Fitting a nanobody to a RelE/ParE family toxin

The site on this type II toxin-antitoxin system RelE/ParE family toxin, from Gammaproteobacteria, posed a mixed chemical problem. Hydrophobic side chains lay beside acidic ones, so a binder had to cover oily surface without burying charges that lacked hydrogen-bond partners. All structures and binding effects described here were computed, and only experiments could confirm them.

Target sequence: MVILWDEEALSEADAAAVFYQQKQPGLGQRFLDNLEDAVSRIAHHPYIYRKIEANIRKCKLPHFPYGVIYRMQADTIQIIAVMHLRQEPGYWKHRI

Starting nanobody: QLQLQESGPGLVKPSETLSLTCTVSGGSIRSMLYAWGWIRQPPGKGLEWIGDIYYSGSTDYNPSLENRVTISVDTSKNQFSLKLSSVTAADTAVYYCARHPLLKSLETRSPVRGQGTLVTVSS

A model of the two together, with the target as the first chain:
């Protein structure tokens, strides 16, 4: 499986990590560790998480109010968004 | 698009300090996803890593250069810099700034690099 990050999804991940790091030393790194674990679980089990639309799924992070929005395209997992759970649903749709 | 551009004097006298700046556009230098660094290529030789700087301000330098190297960041200008002290003719090289991804899940896309700037050390 190949992981492809949308550039806006990377920007969201970075902004979240910086936000948490500014709140507490080490917290931004814990966010990134949780995010990488979630992406790893998606790569190993891409179909276990709930669909939110046709071919679009969400994997929640266990300790942060964020979810990974992704889709499968052939042998590729596209990371569409790293979404704060209070964001408007579907704000990421222009990325697909 | 993210772009990196090196700037600084192309000619430096022996024993003086080589000083270069990298200007980052199309993205913020304040990032936990990336390290920012310098590499160089002496004429007719391979690439040599100089060092990286991280969000924390921590640096990691090539041990062969560490006594002479300082990398720093100016977040207000979205720039980072290299200072290499006590230069000799052996420090003549093309110098590149680069962005290095830190996430394991990022694909193996090459680091983003500047176009390079030749620095000649000559008396």

Residues were numbered sequentially along each chain, without an antibody scheme. The nanobody's CDR1 loop lay around target Asp14, CDR2 beside Val18 and Gln21, and CDR3 against Trp5, Leu10 and Glu36. Each step modified the current lead, initially this nanobody. Mutated residues always belonged to the binder, and their contact partners to the target.

Step 1 made Ser31→Asp in CDR1, where the serine hydrogen-bonded to Asp14. The result was a predicted loss. The new carboxylate sat close to that of Asp14, probably replacing a favorable bond with repulsion.

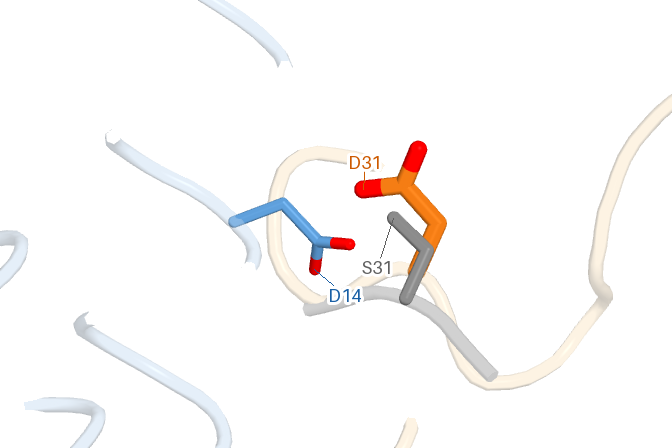
Ser31→Asp beside Asp14, with the old side chain gray, the new one orange and the target blue. These views use one predicted model apiece and draw its polar contacts as dashes; some don't hold up in repeat predictions, and the text doesn't count them.

Step 2 combined Arg30→Phe + Tyr55→Val + Ser105→Leu + Leu106→Phe. Arg30 had only grazed the target, Tyr55 rested on Val18 and Gln21, Ser105 hydrogen-bonded to Trp5 and Glu36, and Leu106 touched Trp5 and Leu10. By the model, binding became less likely. Phe30 reached Val18 and Phe106 added Leu32 and Leu35, but Val55 lost contact and Leu105 made no bond to Glu36. The extra packing apparently could not repay those losses.

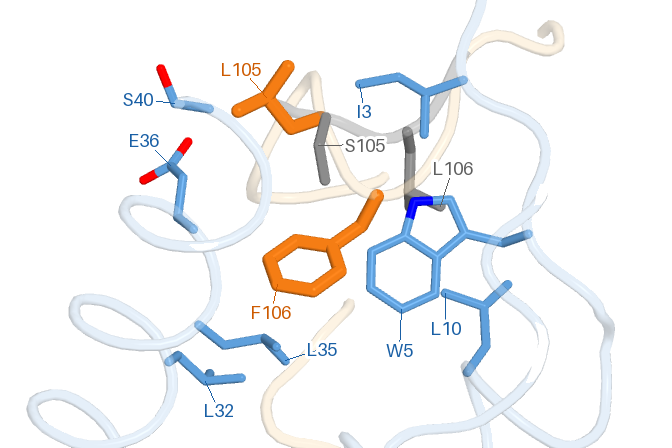
Ser105→Leu + Leu106→Phe near target Trp5, Leu10 and Glu36.

Step 3 tried Leu33→Tyr, replacing a CDR1 side chain nestled against Leu10, Asp14 and Leu32. A large predicted loss followed. The nanobody could no longer be placed reliably, suggesting that this space could not hold an aromatic ring.

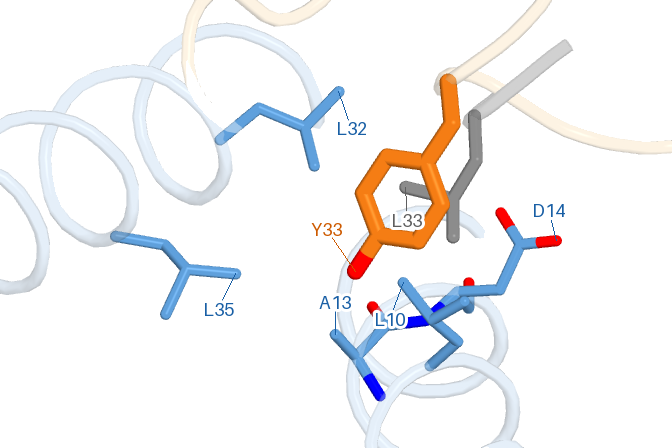
Leu33→Tyr among target Leu10, Asp14 and Leu32.

Step 4 introduced Arg30→Ile + Leu33→Gly + Ser105→Ala + Leu106→Val, altering both leucines that touched Leu10 and the serine bonded to Trp5 and Glu36. This variant was far less likely to bind, by the model. Val106 kept its partners, but Gly33 offered only a backbone bond to Asp14, and Ala105 made no hydrogen bonds. Trimming these side chains probably removed both packing and polar support.

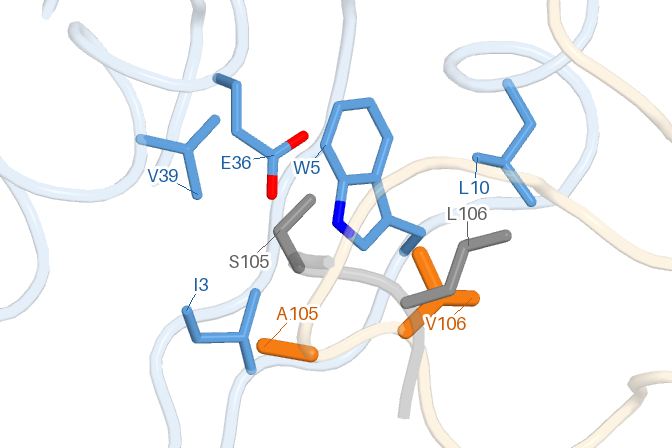
Ser105→Ala + Leu106→Val with target Trp5, Leu10 and Glu36.

Step 5 made Arg109→Gln in CDR3, where the arginine had brushed Trp5 and Glu7. It brought a predicted gain and became the current lead. Gln109 settled against Leu4 and Trp5 and hydrogen-bonded to the Trp5 backbone. A shorter, neutral amide seemed better suited to pairing with this target strand.

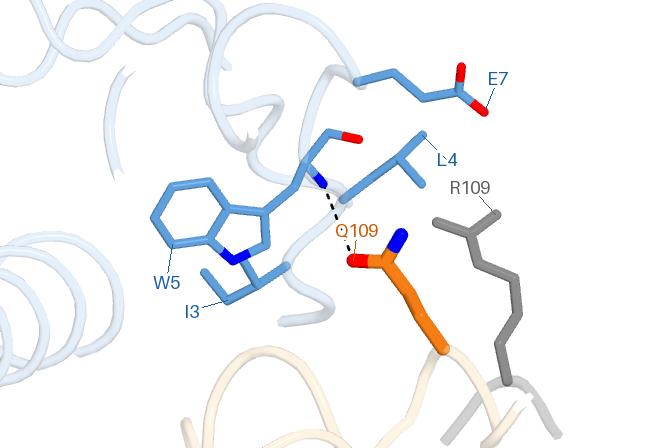
Arg109→Gln beside target Leu4, Trp5 and Glu7.

Step 6 applied Ser31→Thr + Ser58→Arg + His100→Thr + Leu102→Val. Of the old residues, only Ser31 had a stable contact, its bond to Asp14. The model rated binding more likely, and all four mutations entered the current lead. Thr31 preserved the bond, Val102 skimmed Gln29 and Leu32, and the other two stayed clear. Binder Leu103 gained Trp5 and Leu32, while Leu33 exchanged Leu32 for Ala13. The loops may have settled better, though no single mutation could be credited.

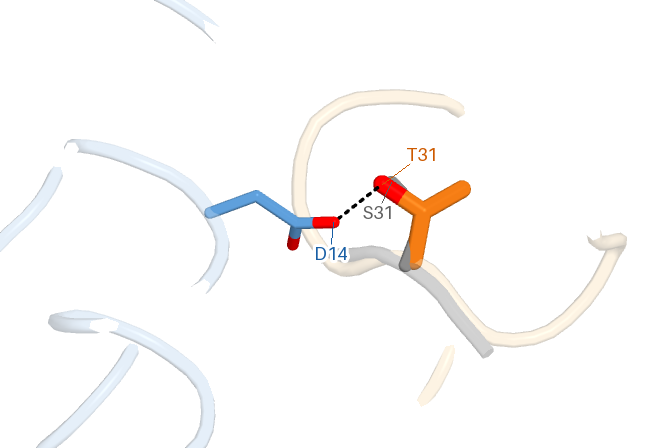
Ser31→Thr next to target Asp14.

Step 7 tested Arg30→Tyr + Met32→Gly + Ser105→Asn + Leu106→Ile. Met32 had spanned Ala17, Val18, Gln21, Gly28 and Leu32, while Ser105 and Leu106 both met Trp5. The predicted loss was large. The nanobody shifted, Gly32 retained only the backbone bond to Asp14, Asn105 formed none of the serine's bonds, and Ile106 missed Trp5. Weakening two loops together likely outweighed Tyr30's new contact with Val18.

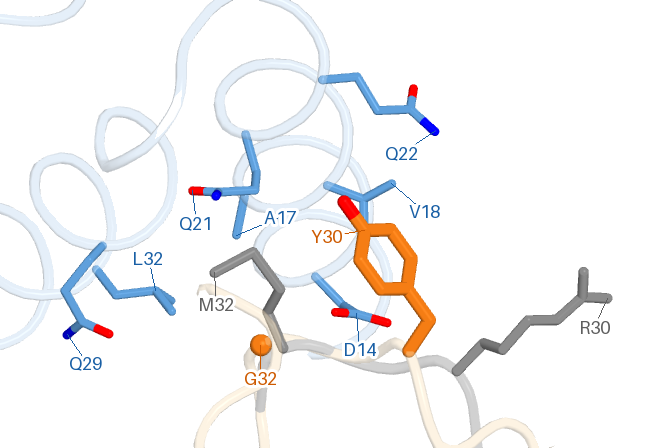
Met32→Gly + Arg30→Tyr near target Asp14, Val18 and Gln21.

In step 8 came Leu33→Gln + Ser56→Phe + Val102→Tyr + Leu103→Phe. Leu33 had touched Leu10, Ala13 and Asp14, and Leu103 lay against Trp5, Leu32 and Glu36; the others were peripheral. Modelled binding became much less likely. All three new rings found contacts, and Tyr102 bonded to Asp33, yet binder Tyr55 left Val18 and Gln21 and Ser105 lost its backbone bond to Glu36. Added bulk may have disturbed the fit, and polar Gln33 may have suited its oily neighbors poorly.

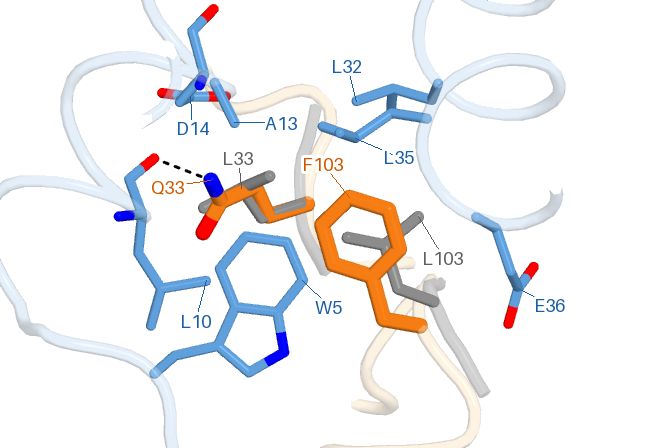
Leu103→Phe + Leu33→Gln among target Trp5, Leu10, Asp14 and Leu32.

Step 9 joined Met32→Phe + Arg58→Thr + Val102→Leu + Leu103→Phe. Met32 and Leu103 had both pressed against Leu32, which Val102 only grazed, while Arg58 was free. The model returned a large loss. Both phenylalanines kept their predecessors' partners, but binder Leu33 lost Ala13, Tyr55 lost Gln21, and Ser105 lost its backbone bond to Glu36. The rings perhaps fitted at their neighbors' expense.

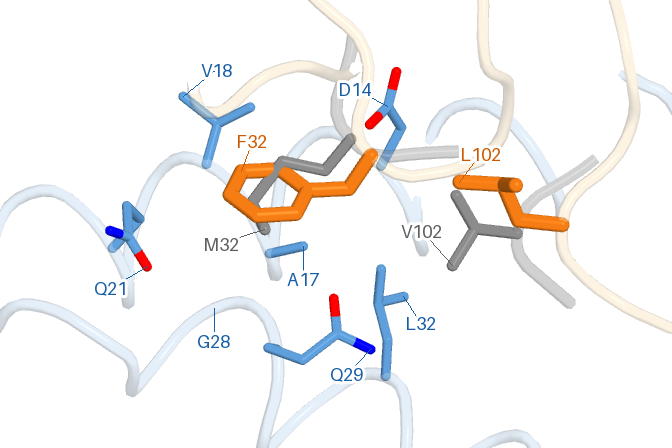
Met32→Phe + Val102→Leu with target Ala17, Gln21 and Leu32.

Step 10 made Met32→His alone, in the patch stretching from target Ala17 to Leu32. This caused a large predicted loss. His32 kept the backbone bond to Asp14 but missed Gly28 and Leu32, and binder Tyr55 lost both partners. A rigid, polar ring seemed a poor substitute for methionine's flexible hydrophobic chain.

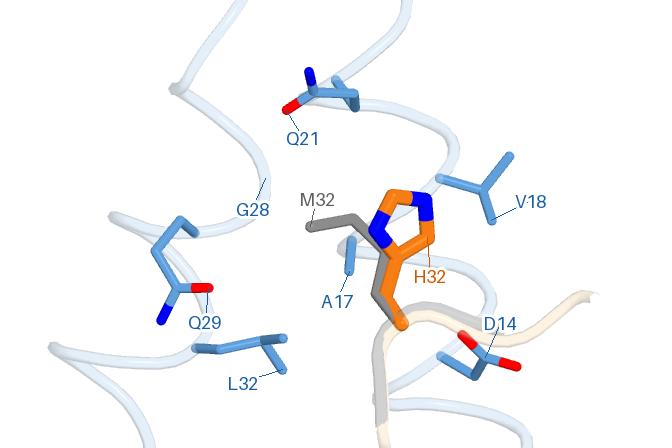
Met32→His amid target Ala17, Val18, Gln21 and Leu32.

Step 11 combined Tyr34→Leu + Val102→Phe + Ser105→Gly + Leu106→Tyr. The first two positions had made glancing contacts, whereas the latter pair held Trp5, Leu10 and Glu36 between them. Binding was far less likely, by the model. The nanobody moved, and although Phe102 reached Leu32, Gly105 disengaged and Tyr106 merely brushed Ile3 and Trp5. CDR3 had probably lost an anchor.

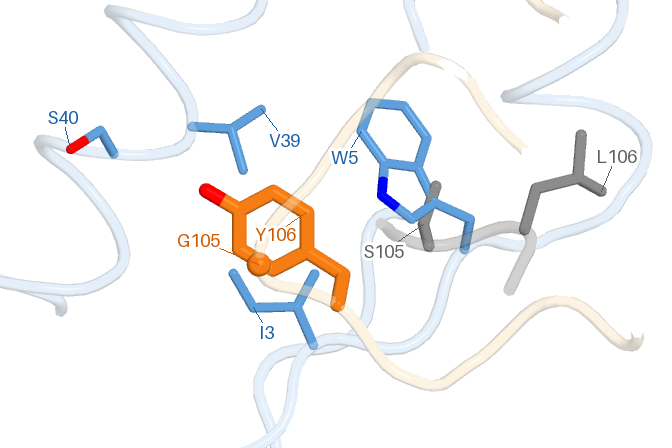
Leu106→Tyr + Ser105→Gly near target Ile3 and Trp5, with the old binder overlaid on the new pose.

Step 12 introduced Arg30→Asn + Ser56→Gly + Thr108→Glu + Ser110→Gly. Arg30 had lightly touched Asp14 and Ser56 had skimmed Gln21, while the other two lacked stable contacts. A predicted gain made this the current lead. None of the new residues engaged the target firmly. Binder Ser105 added packing against Trp5, while Leu33 lost Ala13 and Gln109 lost Leu4. These contacts did not explain the gain.

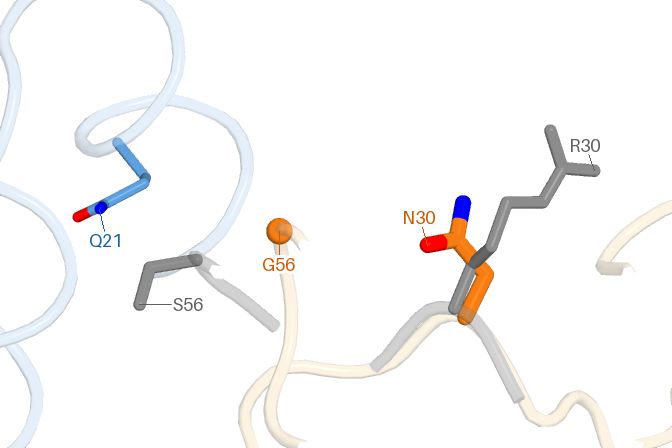
Arg30→Asn + Ser56→Gly with target Gln21.

Step 13 tried Ser105→Glu, replacing the serine bonded to Trp5 and Glu36. The model predicted a large loss. Glu105 rested on Val39 without those bonds, and binder Gln109 let go of Trp5. Glutamate could not donate a hydrogen bond as the hydroxyl could, and Glu36 probably repelled it.

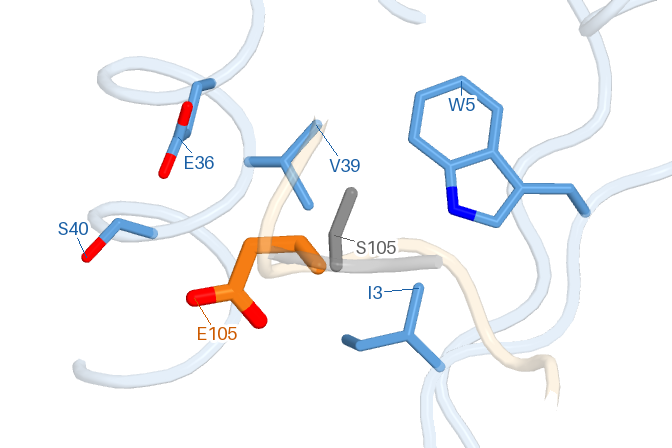
Ser105→Glu near target Trp5, Glu36 and Val39.

Step 14 applied Thr31→Tyr + Met32→Lys + Tyr34→Leu + Leu106→Phe. Thr31 and Met32 had both bonded to Asp14, and Leu106 covered Leu10, which Tyr34 grazed. The variant was much less likely to bind, by the model. No dependable arrangement emerged, so the cause was uncertain, though crowding at position 31 and charge in methionine's hydrophobic seat were plausible.

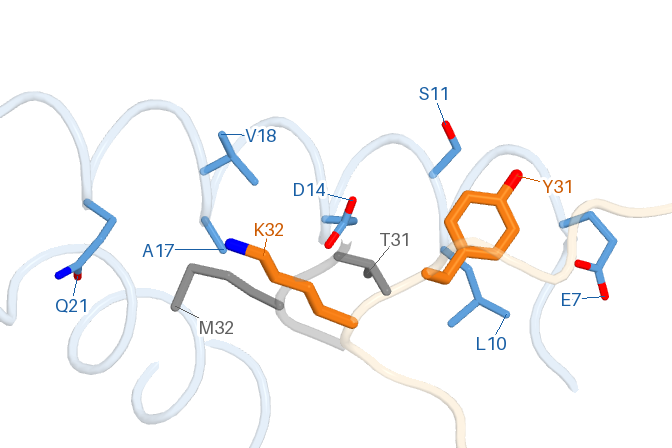
Met32→Lys + Thr31→Tyr beside target Asp14, Ala17 and Val18.

Step 15 tested Ala35→Tyr + Gly57→Glu + Lys104→Arg + Pro111→Thr. Only Lys104 had reached the target, faintly, at Glu36. Predicted binding was essentially unchanged, so the current lead stayed. Arg104 made a backbone bond to Glu36, and binder Met32 traded Leu32 for Gln29 amid other small exchanges that apparently cancelled out.

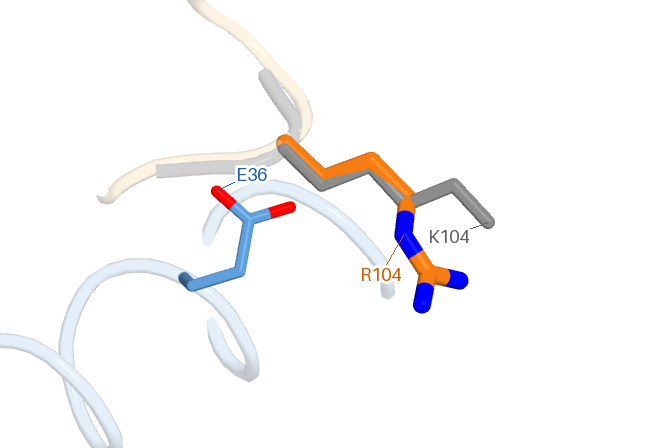
Lys104→Arg next to target Glu36.

Step 16 made Thr31→Leu + Met32→Phe + Val102→Leu + Gln109→Tyr. Thr31 had bonded to Asp14, Met32 filled its helical patch, Val102 brushed Gln29, and Gln109 lay on Trp5. The outcome was a predicted loss. Leu31 touched Asp14 without bonding, Phe32 swapped Val18 for Gln29, and Tyr109 kept the strand bond but not the packing. New hydrogen bonds from binder Leu33 and Tyr55 seemingly fell short of compensating.

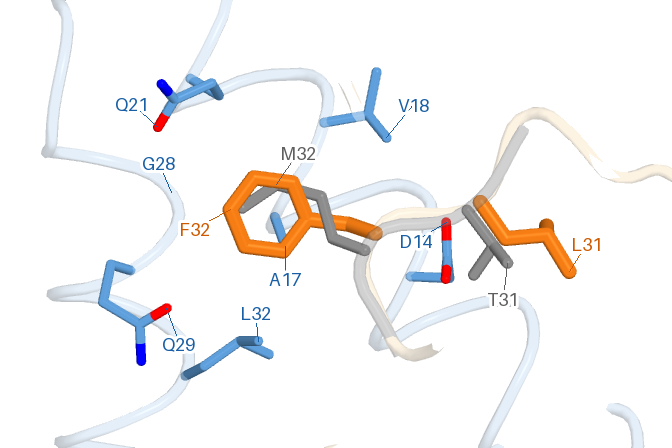
Met32→Phe + Thr31→Leu among target Asp14, Val18 and Gln29.

Step 17 joined Met32→Thr + Leu33→Asn + Tyr34→Phe + Tyr55→Phe, at positions that together had covered the helical face from Leu10 to Gln21. The model judged binding far less likely. It found no convincing placement, possibly because two hydrophobic CDR1 side chains had become smaller and more polar.

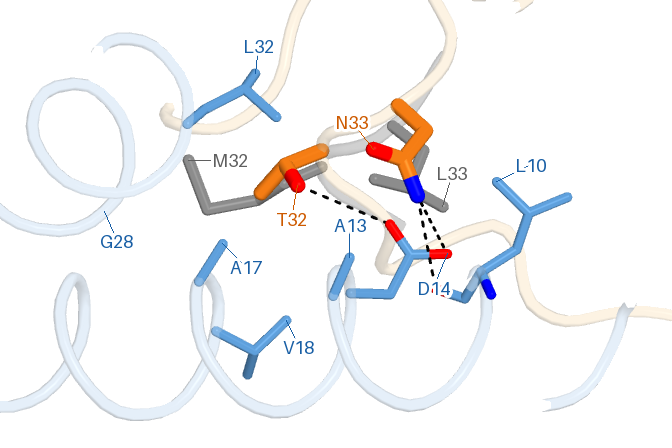
Met32→Thr + Leu33→Asn near target Leu10, Asp14 and Val18.

Step 18 tried Leu106→Tyr, where the leucine lay against Trp5 and Leu10. This gave a predicted loss. Tyr106 kept both partners and binder Lys104 gained a backbone bond to Glu36, but Ser105 lost its packing against Trp5. The larger, more polar side chain may have fitted less neatly.

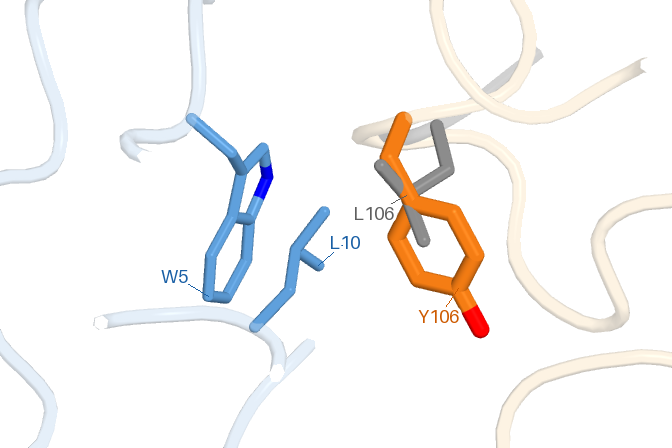
Leu106→Tyr beside target Trp5 and Leu10.

The best design was therefore the lead from step 12, which also carried the mutations of steps 5 and 6. Its interface was confidently predicted, and by the model it was far more likely to bind than the starting nanobody.

Final sequence: QLQLQESGPGLVKPSETLSLTCTVSGGSINTMLYAWGWIRQPPGKGLEWIGDIYYGGRTDYNPSLENRVTISVDTSKNQFSLKLSSVTAADTAVYYCARTPVLKSLEEQGPVRGQGTLVTVSS

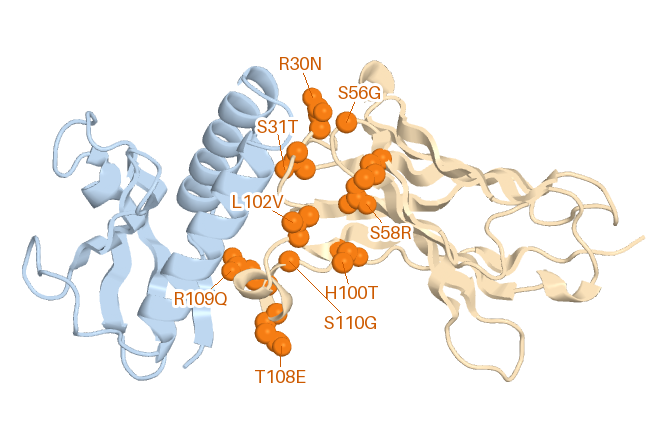
The final complex, with the target pale blue, the binder pale orange and the changed side chains as orange spheres.

Overall, the predictions favored small hydroxyl side chains facing the target's acids: Thr31 at Asp14, and Ser105 at Glu36 and Trp5. For the hydrophobic surface they favored nonaromatic chains, with Met32 reaching from Ala17 to Leu32, Leu33 on Leu10, and Leu103 and Leu106 around Trp5. At the margins, the ring of binder Tyr55 covered Val18 and Gln21, and the neutral amide of Gln109 paired with the Trp5 backbone.

The clearest warnings came from single mutations: the predictions disfavored acids at binder positions 31 and 105, histidine at 32, and tyrosine at 33 or 106. Combined mutations also argued, less directly, against stripping the central side chains down or crowding them with rings. Extra contacts generally brought no predicted benefit when established hydrogen bonds were lost along the way.